Q: What surface of the target does this binder cover?

A: The target is a PhzF family phenazine biosynthesis protein from Actinomycetota. The 64-residue minibinder lays two helices across a hydrophobic patch formed by the end of a target helix and nearby strands and loops, with charged residues, mostly arginines, around the rim. Every structure here, and every gain, loss or tie, is computed rather than measured.

Q: Here are the sequences.

Target: MAPDAVWMSVFADGLGGGNPCPVVLGADVLTGEDMQASTAEFGAETAFVLQPRAGGDIRLRYFVPNHEMQMCVHATIAATVLLGRAGRLPAHRVVVESPLGPLGVTWDRDSAVVDQFAPVVGAEISDLAALTRVAEALRTKVDDVAGPVRSVSTARAKLMIPLPAESALDALEPDYELLWQVCDELDVTGFYAFAPGTENVDITARQFPRRAGYVEDPATGVAAAALAAHLAAGLHAPGWHTWRIAQGRRMGRPSILRAEAERDVSGAVIATRVGGGAHVQSRDSRGL

Starting binder: MDTSKLTELVEMIEKELDIHVANGNPPLTEEQFNEGVDMLIDKFGSLTIEELREEFQEFLKRVA

Here is the predicted structure of the unmutated complex.
Amino acid sequence: MAPDAVWMSVFADGLGGGNPCPVVLGADVLTGEDMQASTAEFGAETAFVLQPRAGGDIRLRYFVPNHEMQMCVHATIAATVLLGRAGRLPAHRVVVESPLGPLGVTWDRDSAVVDQFAPVVGAEISDLAALTRVAEALRTKVDDVAGPVRSVSTARAKLMIPLPAESALDALEPDYELLWQVCDELDVTGFYAFAPGTENVDITARQFPRRAGYVEDPATGVAAAALAAHLAAGLHAPGWHTWRIAQGRRMGRPSILRAEAERDVSGAVIATRVGGGAHVQSRDSRGL
Amino acid sequence: MDTSKLTELVEMIEKELDIHVANGNPPLTEEQFNEGVDMLIDKFGSLTIEELREEFQEFLKRVA
């Protein structure tokens, strides 16, 4: 029997938006097998809230239906906002113990910003055969790729794929099996295709994960962080740079993420962070 | 950290929504649901579950 969960929606940009996330409170009594089985029943990326054991304020474990994850941004935001609004966190800046180590999280009322691990910005992919396979996986033409394609990671690698306009992004109908094969070849965990946004957002994006148990994700924090690093690598000025990223619109799950990257004075991208809102989700809005 | 009251709050909310519909009212819109939940979470640390139920019942009367 799956434990009770508080269902959250994270990154929602209006009604019906966001990425759903069950949050299981008081999960110390569960085994990893219990957590995995519960997540398979929920059918969504799930956070399990545990007692800290290394000096943090809370400890989280993260699951998708098929396996445990080492870190999940929207699940971290969901758990932090829920606990913070309920008066269960000691401050507005907290440390979350994740499987990959401590994460700094700053929350305020219904939103949170999660510090990410140091970004690694890969070299531009210039091999035309590789670029052609990327375009084929997206069922688009290589000539429609509007700038540098590269792997970028914070927790896990995502392939950054610029397109010329939102219409090109909306038209994508990926060959998912080929997309997963190309992910294996390039050693990335998904494609993050993006284009210039409207006046209210800087970027619009779509994320196609490798064999996650679903073919597209409505809001992907680690990919947004990676995109911020990718974009900041092309800038001159040091300091923090911020992008508002729309995602999930083609899925009917409109979402908005705030992604930031920091350049030091030498020009290196040294940090990223990702934030957004979270709220309790009704049974009706879950489609149950 | 004691998180059991949060689960109890969410269960109470869904139970009251079931009663609301059983009494012949339409389900809440997403906006109405968000408003009601926000009100209860903002008061969560200062009220008992029964007091929160009473607050939610008054909210439901206003939107009915």
């Amino acid at each position: 029997m799956a434990p009770d969960a508080v269902w959250m929606s994270v990154f929602a940009d209006g009604l019906g938006g966001g990425n759903p996330c069950p949050v299981v409170l008081g999960a110390d009594v569960l085994t990893g097998e219990d957590m995995q089985a519960s997540t398979a029943e929920f059918g969504a990326e799930t956070a399990f809230v545990l007692q800290p054991r290394a000096g943090g304020d809370i400890r989280l474990r993260y699951f998708v239906p098929n396996h445990e994850m080492q870190m999940c941004v929207h699940a971290t935001i969901a758990a932090t906002v829920l606990l913070g609004r309920a008066g269960r966190l000691p401050a507005h800046r907290v440390v979350v113990e994740s499987p990959l180590g401590p994460l700094g999280v700053t929350w305020d009322r219904d939103s949170a910003v999660v510090d990410q691990f140091a970004p690694v910005v890969g070299a531009e992919i210039s091999d035309l055969a590789a670029l052609t396979r990327v375009a084929e996986a997206l069922r688009t033409k290589v000539d429609d790729v509007a700038g540098p394609v590269r792997s970028v990671s914070t927790a896990r690698a995502k392939l950054m794929i610029p397109l010329p306009a939102e219409s090109a992004l909306d038209a994508l109908e990926p060959d998912y099996e080929l997309l997963w094969q190309v992910c294996d070849e390039l050693d990335v965990t998904g494609f993050y295709a993006f284009a210039p946004g409207t006046e209210n957002v800087d970027i619009t994006a779509r994320q196609f994960p490798r064999r996650a148990g679903y073919v597209e994700d409505p809001a992907t924090g680690v990919a947004a962080a990676a995109l911020a690093a990718h974009l900041a690598a092309g800038l001159h000025a040091p300091g923090w740079h911020t992008w508002r990223i729309a995602q999930g619109r083609r899925m009917g799950r409109p979402s908005i993420l705030r992604a930031e990257a920091e350049r030091d004075v030498s020009g290196a991208v040294i940090a990223t962070r990702v934030g957004g809102g979270a709220h309790v989700q009704s049974r009706d809005s879950r489609g149950l | 950290m004691d998180t059991s009251k949060l689960t109890e709050l969410v269960e109470m909310i869904e139970k009251e929504l079931d009663i609301h519909v059983a009494n012949g009212n339409p389900p809440l819109t997403e906006e109405q649901f968000n408003e009601g939940v926000d009100m209860l979470i903002d008061k969560f640390g200062s009220l008992t579950i029964e007091e929160l139920r009473e607050e939610f019942q008054e909210f439901l009367k206003r939107v009915a």

The starting binder is our first working design. What's the binding verdict on E14Q?

A: E14, on the binder's first helix, lies against target R283, forming a salt bridge with it and a hydrogen bond to its backbone. The predicted verdict is no real change, so E14 stays. The variant cannot be placed reliably on the target, which leaves it unclear how glutamine makes up for the missing charge.

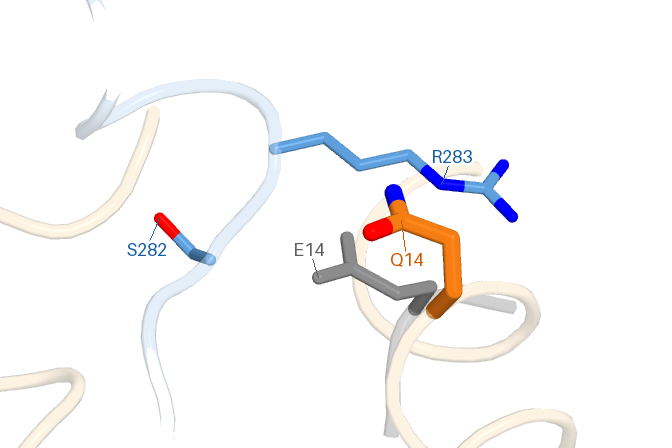
E14Q beside target S282 and R283, with the old side chain gray, the new one orange and target residues blue. These views use one predicted model apiece and draw its polar contacts as dashes; the discussion ignores those that don't recur across predictions.

Q: Does the I41T variant still hold onto the target as well as before?

A: I41, on the binder's second helix, rests against target R85. The variant is predicted to hold on less well and is dropped. Its pose is uncertain, but a smaller, more polar side chain probably covers this surface poorly.

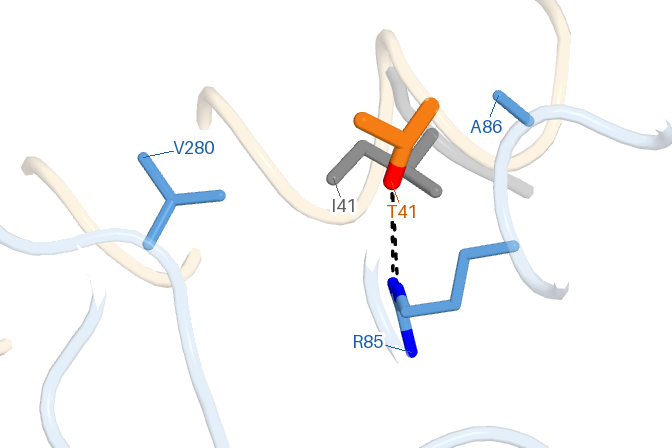
I41T with target R85, A86 and V280.

Q: Evaluate D38L: better binder, worse binder, or equivalent?

A: Binder D38 forms a salt bridge with target R85. The prediction is a worse binder, so D38 remains. There is no dependable structure to inspect, though leucine cannot pair with arginine's charge, and that is the likely cost.

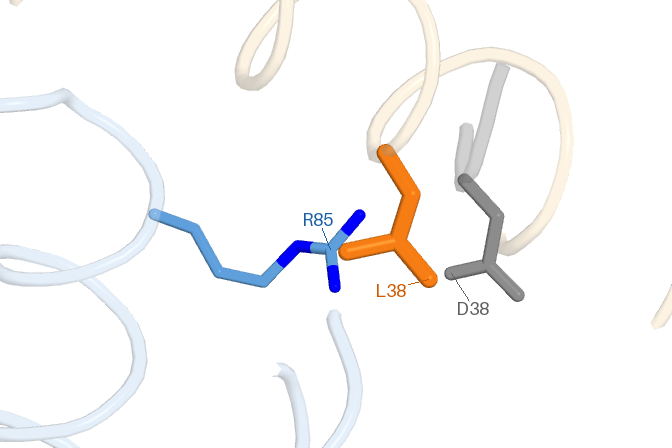
D38L with target R85.

Q: If E30W were made, would binding suffer?

A: Binder E30 touches target L15 and hydrogen-bonds to the backbone of G16 in the same loop. Yes, binding is expected to suffer, and the mutation is left out. Where the tryptophan sits is unresolved; its bulky ring may fit badly where a flexible, polar side chain could settle.

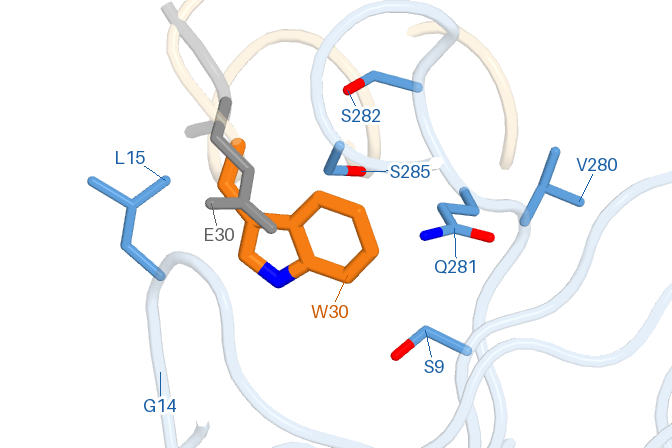
E30W among target S9, G14, L15, V280, Q281, S282 and S285.

Q: Does E31D raise, lower, or preserve binding?

A: Binder E31 also leans on target L15. The mutation preserves predicted binding, and the working design is unchanged. The shorter aspartate makes no lasting contact, and binder M1 slips off target I58, suggesting that neither contact contributes much.

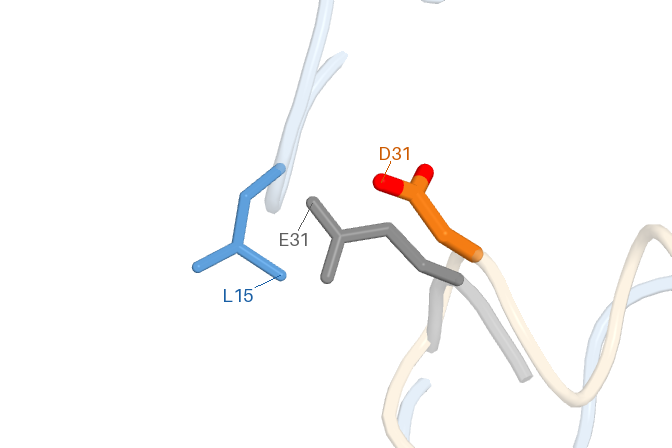
E31D with target L15.

Q: Where does I41F land relative to the working design?

A: The binder's isoleucine has target R85 as its partner. The variant lands far above the working design in predicted binding, so I41F is carried forward. F41 keeps the R85 contact and also reaches target L82 and V280, while binder E31 leaves target L15. The ring probably fills hydrophobic space that isoleucine leaves open.

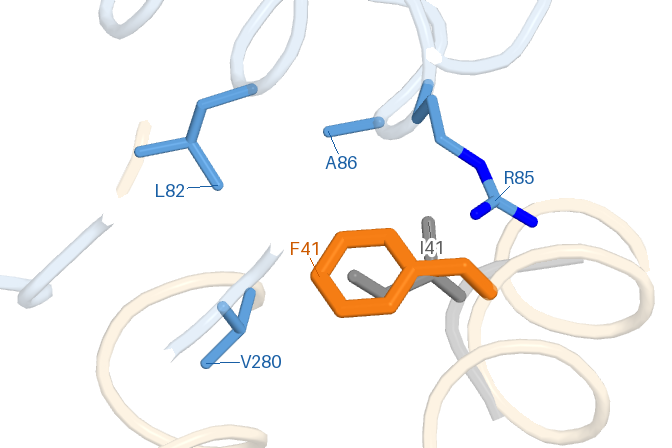
I41F with target L82, R85, A86 and V280.

Q: What's the verdict on E11Y?

A: Binder E11 sits close to target D4, one negative charge beside another. Computed binding shows no real change, so the mutation is not kept. Tyrosine finds no stable partner on the target, and simply removing the repulsion appears to be too little to help.

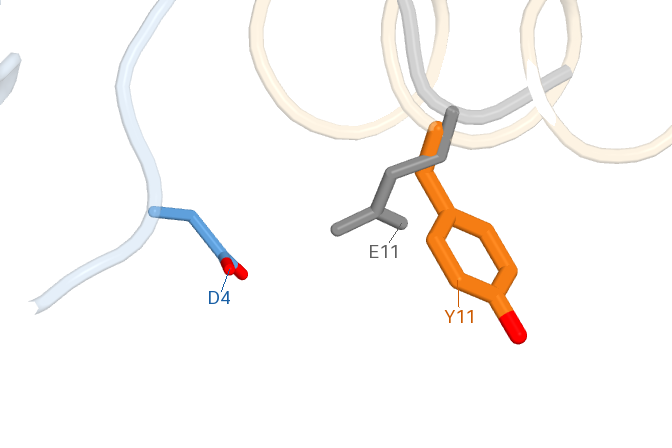
E11Y with target D4.

Q: Does M1R hold on as well as the working design?

A: M1, in the binder's opening loop, nestles against target L83 and R88. No, the modelled hold is weaker, and methionine stays. Arginine settles into no consistent contact. It may lose methionine's hydrophobic packing while also being repelled by target R88.

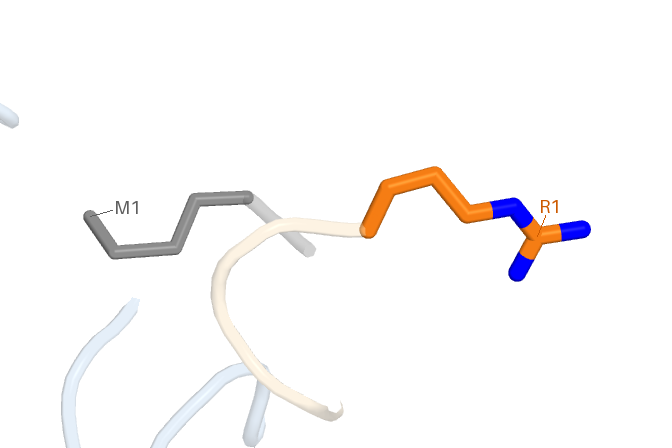
M1R, with the old binder laid onto the new pose and no target residue near enough to draw.

Q: Is L6Y a better binder, a worse one, or equivalent?

A: L6, on the binder's first helix, sits among target L25, L82 and A86. This design is predicted to be a far worse binder and is set aside. No trustworthy pose emerges, but tyrosine is plausibly too large for this nonpolar niche, and its hydroxyl would be costly to bury.

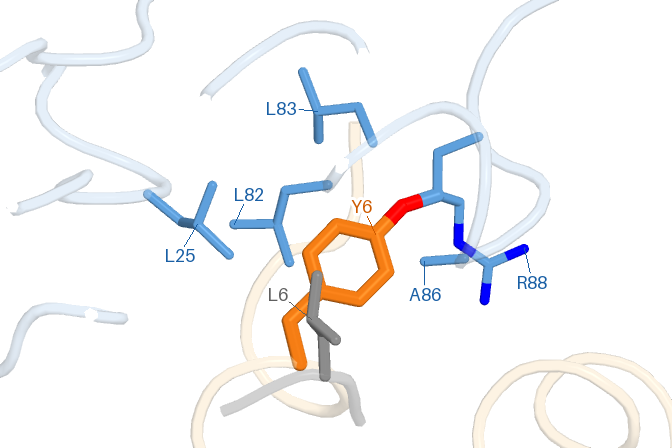
L6Y with target L25, L82, L83, A86 and R88.

Q: Would binding suffer with N34Q?

A: N34, on the binder's second helix, only grazes target H279 and V280. No, predicted binding actually improves, and N34Q joins the working design. Q34 lies against H279 and hydrogen-bonds to the backbone of V280. The extra methylene seems to bring the same amide group within reach of the target strand.

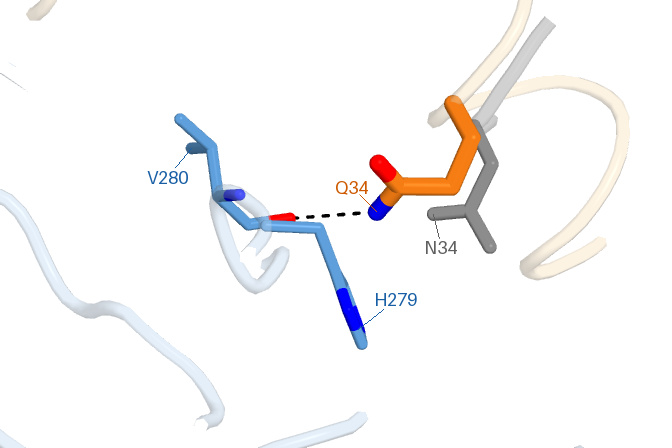
N34Q with target H279 and V280.

Q: Does L6G raise, lower, or preserve binding?

A: Binder L6 is still tucked against target L25, L82 and A86. Glycine lowers computed binding sharply, so leucine is retained. G6 merely brushes target V6 and L25. Removing the side chain probably leaves a cavity, and glycine may also loosen the helix. Together with L6Y, this suggests a site that is particular about size.

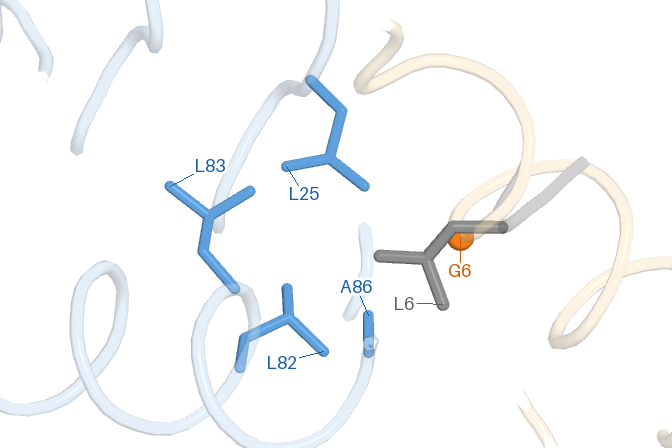
L6G with target L25, L82, L83 and A86.

Q: Where does E11R land against the working design?

A: Binder E11 still faces the like charge of target D4. The prediction puts this design above the working one, and E11R is adopted. R11 forms a salt bridge with D4. Since neutral tyrosine makes no real difference here, the gain likely comes from adding an attraction, beyond just relieving a repulsion.

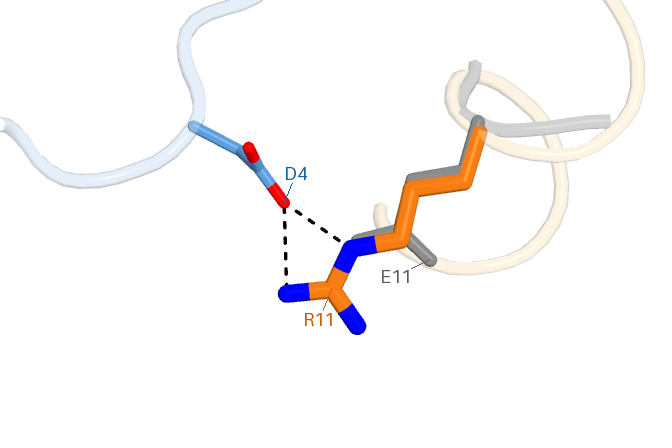
E11R with target D4.

Q: What's the binding verdict on F44D?

A: F44, on the binder's second helix, covers target A86. The verdict is strongly unfavorable, with much weaker predicted binding, so F44 stays. The aspartate does form a salt bridge with target R88, but that apparently cannot repay the lost hydrophobic cover. Charged groups must shed water to pair up, so a new salt bridge can be worth little.

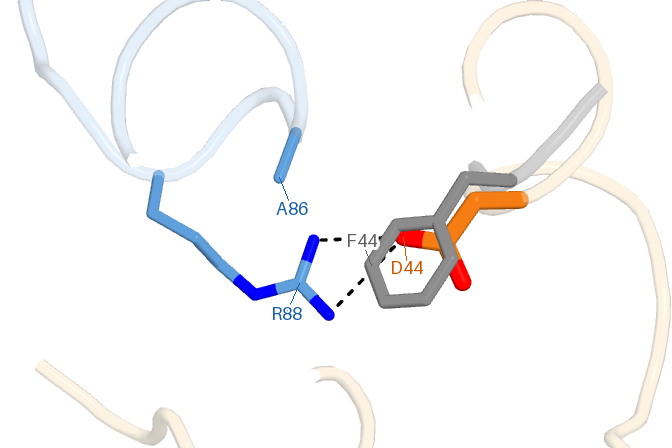
F44D with target A86 and R88.

Q: Does the V10F variant still hold onto the target as well?

A: V10, on the binder's first helix, touches target V6. Yes, it is predicted to hold even better, and V10F enters the working design. F10 keeps V6 and extends to target L82 and V280, although binder M1 loses a contact with target I58. The ring likely buries more of the hydrophobic patch that binder F41 approaches from the other helix.

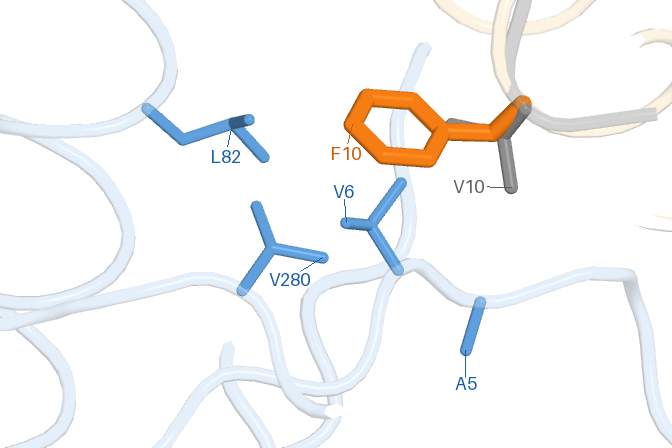
V10F with target A5, V6, L82 and V280.

Q: How does F41V rate: better, worse, or equivalent?

A: In the working design, binder F41 now lies against target L82, R85 and A86. Valine gives a worse binder in the predictions and is not kept. V41 retains only R85. Elsewhere, binder M1 regains target I58, binder E30 hydrogen-bonds to the backbone of target S282, and binder D42 forms a salt bridge with target R85. These additions seem unable to offset the smaller side chain.

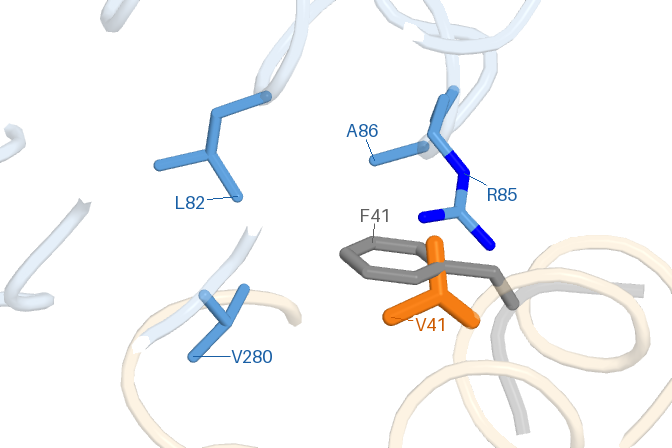
F41V with target L82, R85, A86 and V280.

Q: If F41L were made, would binding suffer?

A: The binder's ring starts from the same contacts, target L82, R85 and A86. No, binding is expected to hold steady, and the working design keeps F41. L41 touches only R85. Binder R11 gains packing against target D4, binder E30 hydrogen-bonds to the backbone of target S282, and binder Q34 trades its hydrogen bond to the target's V280 backbone for one to H279.

The contacts at position 41 do not explain the tie, since valine and isoleucine also touch only R85. One possibility is shape: threonine, valine and isoleucine all branch next to the backbone, whereas leucine and phenylalanine branch farther out and may sit more comfortably on this helix.

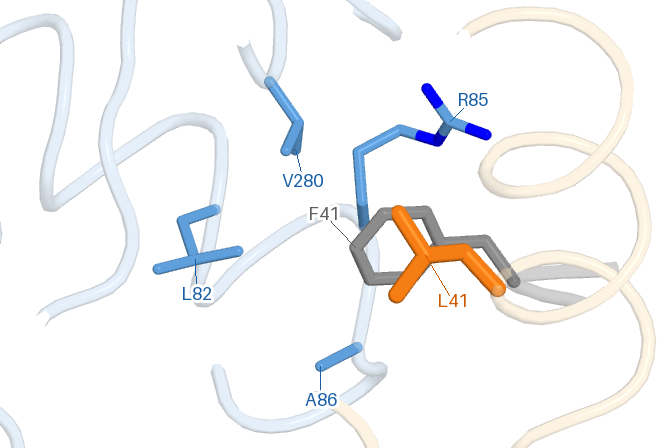
F41L with target L82, R85, A86 and V280.

Q: Which design is best overall?

A: It is V10F+E11R+N34Q+I41F, which is predicted to bind far better than the start and has a confidently modelled interface.

Final binder: MDTSKLTELFRMIEKELDIHVANGNPPLTEEQFQEGVDMLFDKFGSLTIEELREEFQEFLKRVA

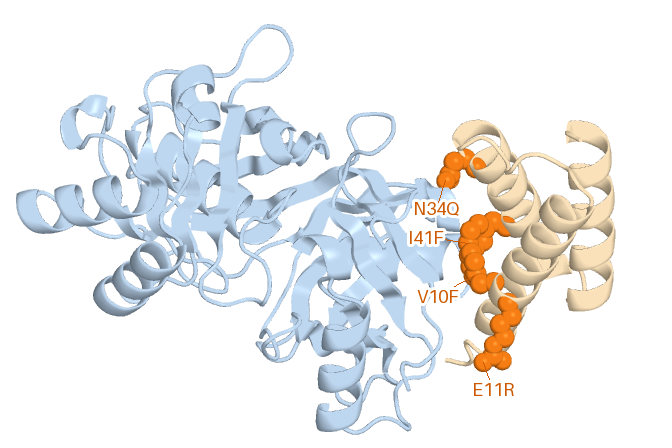
The whole final complex, with the target pale blue, the binder pale orange and the side chains that differ from the start as orange spheres.

Q: What does this target want from a binder?

A: The predictions favor a well-filled hydrophobic center. On the binder, that means leucine at 6 against target L25, L82 and A86; phenylalanine at 10 across target V6, L82 and V280; phenylalanine or leucine at 41 beside target R85; and phenylalanine at 44 over target A86. Binder F33 and V37 also meet target V280, though no mutation tests them.

Around the rim, they favor polar side chains of matching charge and sufficient reach: arginine at 11 for target D4, glutamine at 34 for the target strand at H279 and V280, aspartate at 38 for target R85, and glutamate at 30 near target L15 and S282. Binder positions 14 and 31 tolerate the conservative changes tried.

They argue against glycine or tyrosine at binder position 6, side chains that branch next to the backbone at 41, tryptophan at 30 and leucine at 38. They also disfavor trading hydrophobic packing for a charge at 1 or 44, even when, as at 44, that charge finds a salt bridge.